# Side-chain substitutions in an antibody Fv against an eL8-family protein

The Fv covers a surface where helices flank a short strand and its adjoining loop, placing charged side chains beside exposed hydrophobic ones. This surface belongs to a ribosomal protein eL8/eL30/eS12/Gadd45 domain-containing protein from Nitrososphaerota. All structures and changes in binding are computed, and none has been checked by experiment.

Target sequence: MAKLLEKTLKDAIKENNHVIGTKQVMSSIKSSKLVIISKSIPSSTIQQIEDNTKKENIPLLHFEGTSIMLGKLCGLQFRVSTISLKSLSNTNIQAILKESETK

Starting Fv: VH: QVQLVQSGAEVKKPGSSVKVSCKASGGTFTNYDIHWVRQAPGQGLEWIGRISGYSGSINYNQKFKGRATITADKSTSTAYMELSSLRSEDTAVYYCAREIHLLEGNLSYWGQGTLVTVSS VL: QIQLTQSPSSLSASVGDRVTITCSASSSVSGSYWYQQKPGKAPKAWIYYTDFLQSGVPSRFSGSGSGTDYTLTISSLQPEDFATYYCQQLSGLSVTFGGGTKVEIK

Numbering is sequential along each chain. Fv residues are marked heavy or light, and all others belong to the target. Each candidate is made from and compared with the working design, the best so far.

## Heavy CDR-H1 and CDR-H3 near the C-terminal helix

The first candidate has isoleucine in place of heavy Thr28 and phenylalanine in place of heavy Tyr32, and the modelled interaction is essentially unchanged. Neither original residue contacts the target steadily. The isoleucine reaches Glu64 while the phenylalanine stays free, suggesting that this edge contributes little. The starting Fv remains the working design.

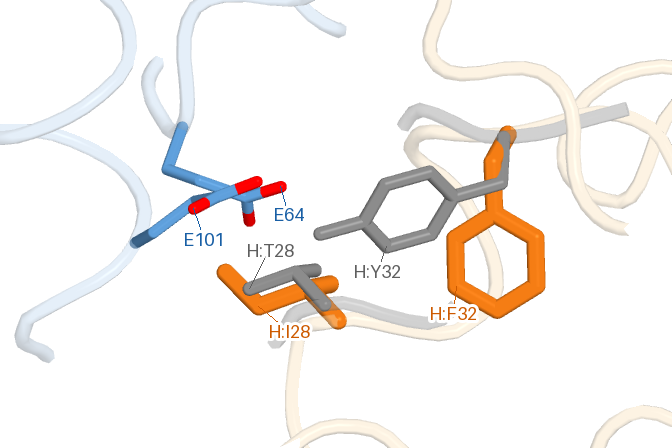
Isoleucine in place of heavy Thr28 and phenylalanine in place of heavy Tyr32, with old side chains gray, new ones orange, and target Glu64 and Glu101 blue. Dashes in these pictures mark polar contacts in a single prediction; the description keeps to bonds found in a majority of the models.

With phenylalanine in place of heavy Ile100, the modelled interaction gets much weaker. The isoleucine rests against Leu97, whereas the candidate has no reliable bound arrangement. A rigid ring may be too bulky here despite being hydrophobic.

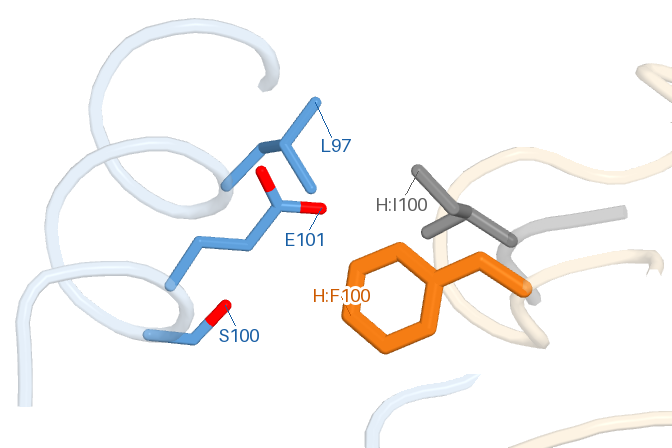
Phenylalanine in place of heavy Ile100, with target Leu97, Ser100 and Glu101.

## The charged helix around Lys54

Leucine in place of light Gly92, together with glutamate in place of light Leu93, greatly weakens the modelled interaction. Light Gly92 only grazes Lys54 and Lys55, while light Leu93 lies against both and Asp51. The candidate cannot be placed with confidence. Glutamate might be repelled by Asp51, or the added leucine might strain the loop.

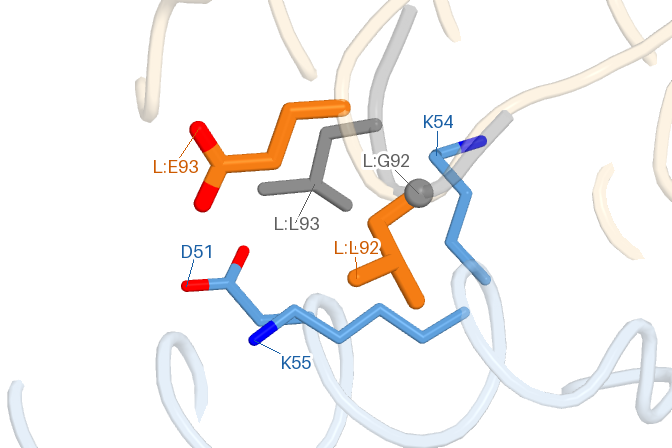
Leucine in place of light Gly92 and glutamate in place of light Leu93, overlaid on the earlier pose with target Asp51, Lys54 and Lys55.

A candidate with leucine in place of heavy Arg50 has a far weaker modelled interaction. The arginine lies against Lys54, so removing its like charge might seem helpful, yet no dependable binding position emerges. Its reach, or a role in organizing the binding site, may outweigh the repulsion.

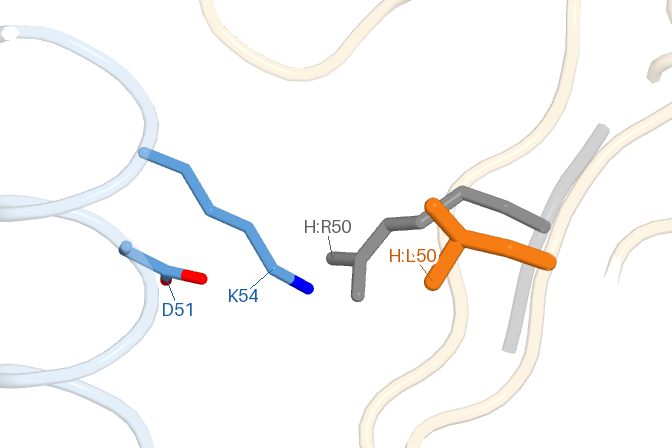
Leucine in place of heavy Arg50, with target Asp51 and Lys54.

Arginine in place of heavy Ser57 makes the modelled interaction stronger. Like the serine it touches Gln47, but its longer, positive side chain also forms a salt bridge with Asp51, the likely source of the gain. Elsewhere, heavy Glu104 meets Ile58 and light Leu93 leaves Lys54. This candidate becomes the working design.

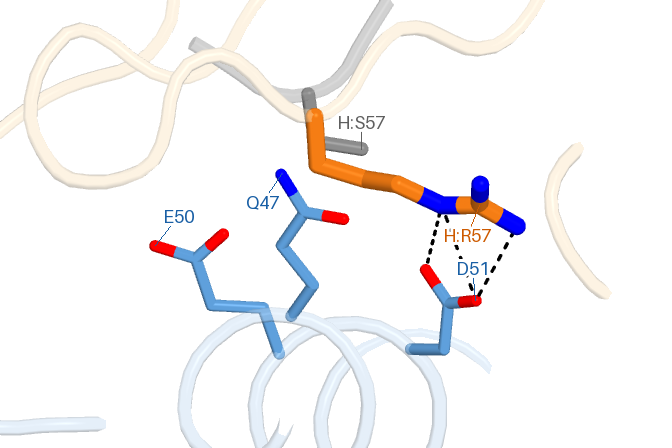
Arginine in place of heavy Ser57, with target Gln47, Glu50 and Asp51.

With tyrosine in place of heavy Ser52, the modelled interaction weakens sharply. The serine hydrogen-bonds to Glu50, and the candidate's placement is uncertain. Tyrosine also has a hydroxyl, but probably holds it too far out, on a ring that crowds the helix.

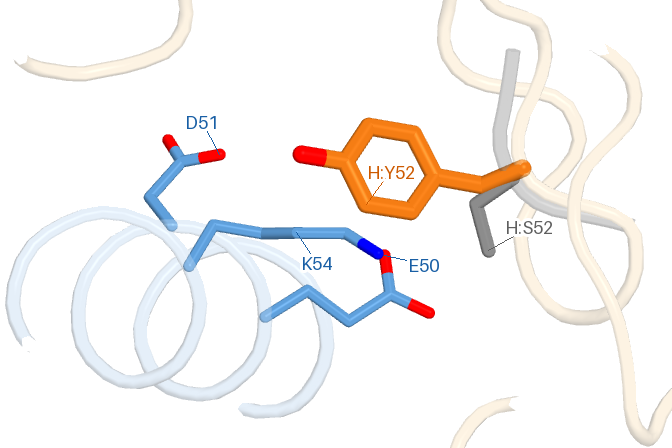
Tyrosine in place of heavy Ser52, with target Glu50, Asp51 and Lys54.

Aspartate in place of heavy Glu99 leaves the modelled interaction about level. The glutamate, salt-bridged to Lys54 in the starting Fv, only brushes it in the working design, so the shorter aspartate's lack of steady contact seems to cost little. Heavy Glu104 shifts from Asn57 and Ile58 onto Lys54, which light Leu93 also regains. The substitution is not kept.

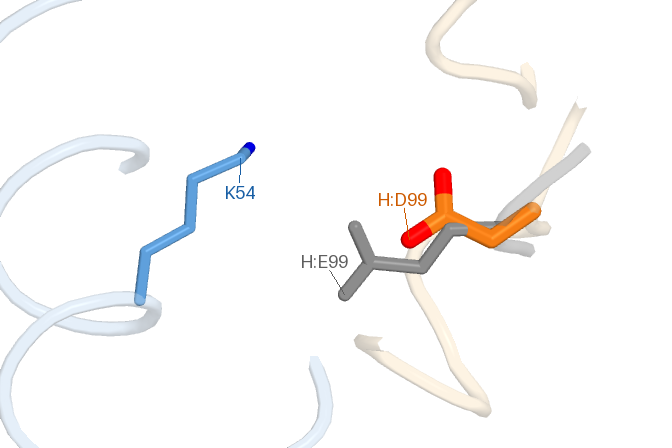
Aspartate in place of heavy Glu99, with target Lys54.

## The strand edge and the helix beside it

Glutamine in place of heavy His101 makes the modelled interaction much weaker. The histidine lies against Leu60 and His62, hydrogen-bonding to the former backbone to backbone and also to the latter. No convincing complex is predicted with glutamine, which can form hydrogen bonds but lacks the flat ring that may seat this loop.

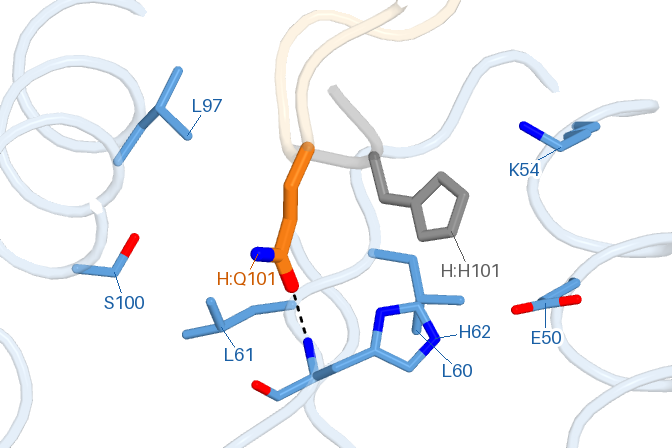
Glutamine in place of heavy His101, with target residues including Leu60, Leu61 and His62.

The next candidate combines isoleucine in place of light Tyr49 with glutamate in place of light Leu93, and its modelled interaction is far weaker. The tyrosine skims Asn57, Pro59 and Asn90, and the leucine covers Asp51 and Lys55. The new contacts cannot be assigned reliably. Both candidates carrying this glutamate fare poorly, which casts suspicion on it, although neither isolates it.

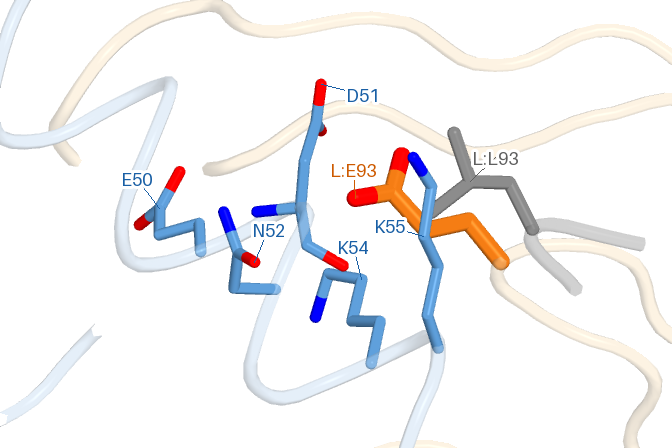
Glutamate in place of light Leu93, overlaid on the earlier pose with target Asp51, Lys54 and Lys55.

With leucine in place of heavy Ile100 and leucine in place of light Phe52, the modelled interaction gets stronger. The positions keep their respective partners, Leu97 and Asn90, and heavy Glu104 settles against Lys54. A better fit is plausible, but the contacts do not clearly explain the gain or apportion it. Both substitutions enter the working design.

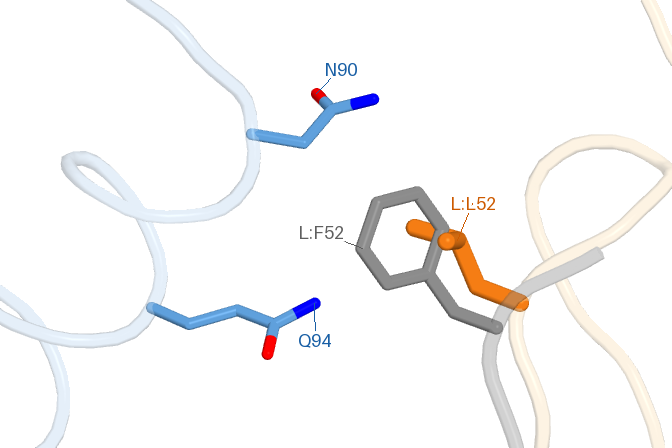
Leucine in place of light Phe52, with target Asn90 and Gln94.

## CDR-H2 and the CDR1 loops

Threonine in place of both heavy Tyr54 and heavy Ser55 weakens the modelled interaction considerably. Heavy Thr54 still touches Ile46 and His62, though with a smaller side chain. Heavy Thr55 meets Ile46 and Gln47 but lacks the serine's hydrogen bonds to Gln47 and Glu50. Heavy Glu99 regains its salt bridge with Lys54, while heavy Leu102 loses Leu60. The missing ring, the missing hydrogen bonds or both could be responsible.

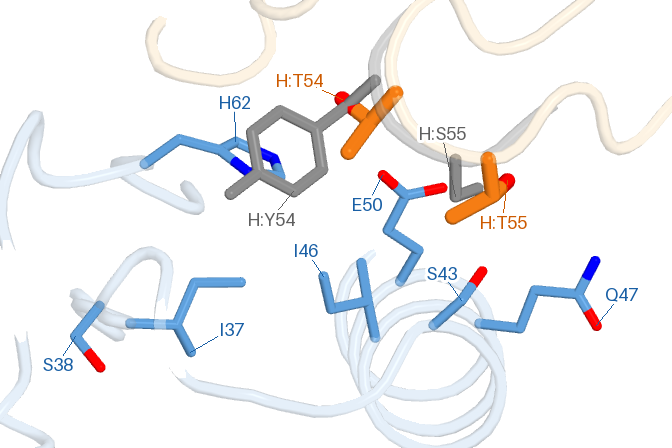
Threonine in place of heavy Tyr54 and heavy Ser55, with target Ile46, Gln47, Glu50 and His62.

Glutamine in place of heavy Arg57, paired with phenylalanine in place of light Tyr33, gives a much weaker modelled interaction. The arginine bridges to Asp51 and the tyrosine hydrogen-bonds to Asn57. The candidate's binding position is unresolved, and losing either the charge or the hydroxyl could contribute.

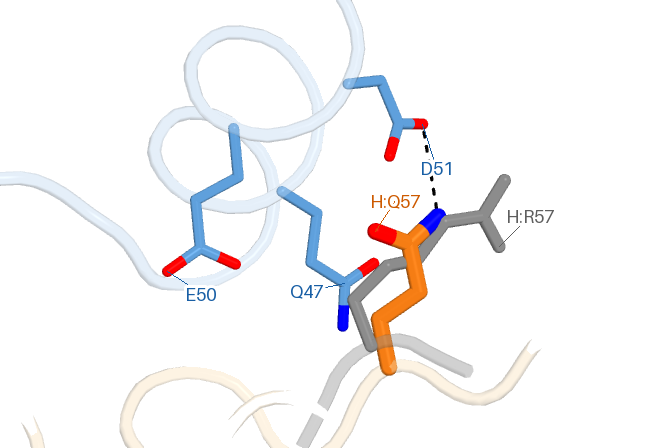
Glutamine in place of heavy Arg57, with target Gln47, Glu50 and Asp51.

With tyrosine in place of heavy Gly27, the modelled interaction becomes far weaker. Neither residue holds a target contact, so the effect appears indirect. Heavy Asn31 gains a hydrogen bond to Glu64, and heavy Tyr32 and heavy Arg98 engage Glu101. However, heavy His101 loses its backbone bond to Leu60, and heavy Glu104 leaves Asn57 and Ile58. Replacing glycine may reshape the loop, trading central contacts for peripheral ones.

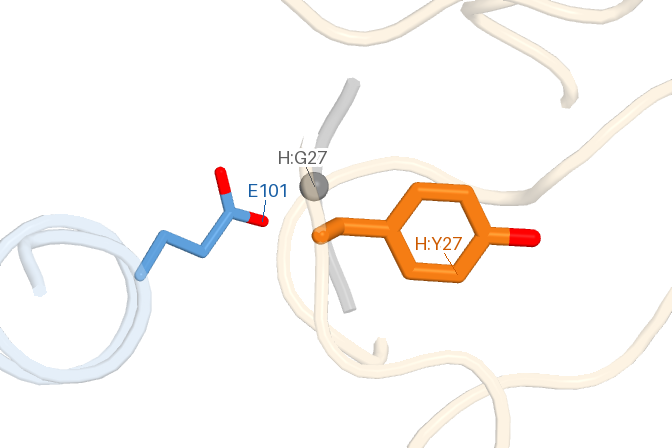
Tyrosine in place of heavy Gly27, with target Glu101.

## The CDR3 loops along Asn57 to Leu61

Proline in place of heavy Glu104 makes the modelled interaction much stronger. The glutamate touches Asn57, Ile58 and Lys54, forming a salt bridge with the last. Proline gives up Lys54 and lies along Asn57, Ile58 and Pro59, while heavy Ser55 loses some contact with Gln47. The compact ring probably suits this largely nonpolar stretch and stiffens CDR-H3, outweighing the lost charge pair. The substitution is carried forward.

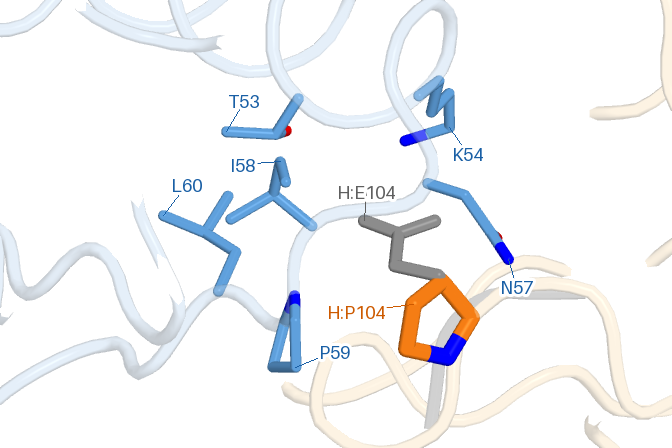
Proline in place of heavy Glu104, with target Lys54, Asn57, Ile58 and Pro59.

Tryptophan in place of heavy Leu102 and tyrosine in place of light Leu90 together weaken the modelled interaction greatly. Heavy Leu102 spans Leu60, Leu61 and Leu97, whereas the tryptophan meets Leu97 and Glu101. The light-chain position switches from Asn57 to Lys54. Heavy Leu100 and heavy Leu103 also lose Leu97, and heavy His101 no longer rests on Leu60, suggesting that one or both rings displace CDR-H3.

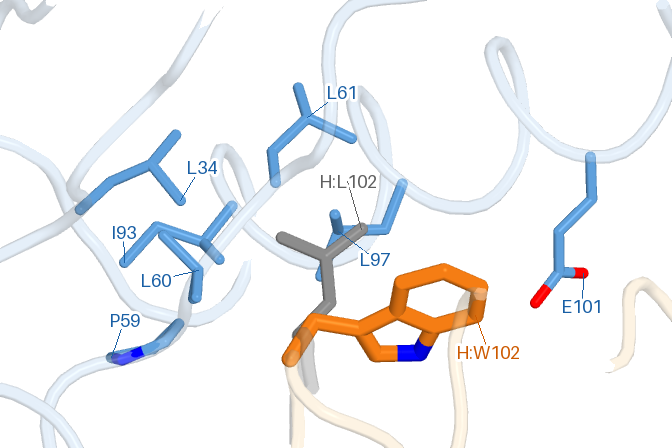
Tryptophan in place of heavy Leu102, with target Leu60, Leu61, Leu97 and Glu101.

## The interface as a whole

The best design has arginine in place of heavy Ser57, leucine in place of heavy Ile100, proline in place of heavy Glu104 and leucine in place of light Phe52. Its interface is confidently predicted, and its modelled interaction is much stronger than that of the starting Fv.

Final Fv: VH: QVQLVQSGAEVKKPGSSVKVSCKASGGTFTNYDIHWVRQAPGQGLEWIGRISGYSGRINYNQKFKGRATITADKSTSTAYMELSSLRSEDTAVYYCARELHLLPGNLSYWGQGTLVTVSS VL: QIQLTQSPSSLSASVGDRVTITCSASSSVSGSYWYQQKPGKAPKAWIYYTDLLQSGVPSRFSGSGSGTDYTLTISSLQPEDFATYYCQQLSGLSVTFGGGTKVEIK

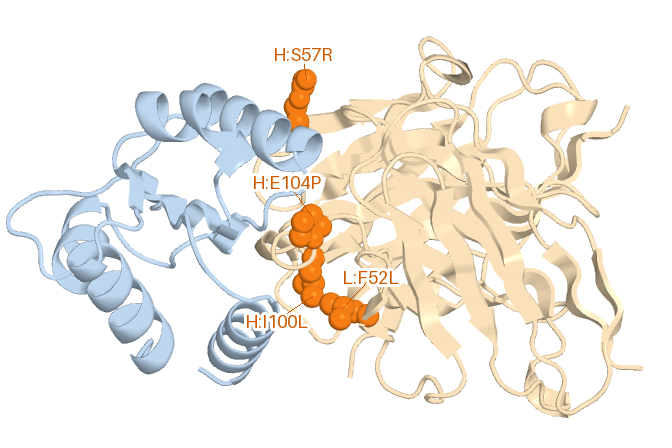
The final complex, with the target pale blue, the Fv pale orange and the substituted side chains as orange spheres.

The predictions favor a CDR-H3 that pairs with the strand through heavy His101, surrounds Leu97 with leucines at heavy 100, 102 and 103, and sets heavy Pro104 against the Asn57 loop. Along the charged helix, they favor small hydrogen-bonding serines at heavy 52 and 55 for Glu50, arginine at heavy 57 for Asp51, and retention of heavy Arg50 beside Lys54, which pairs with heavy Asp33. Support for heavy Tyr54, Ser55, Leu100 and Leu102, and for light Tyr33, Leu52 and Leu93, comes only from paired substitutions. The predictions argue against large aromatic side chains at heavy 27, 52 and 100 and, less certainly, against tryptophan at heavy 102 or glutamate at light 93.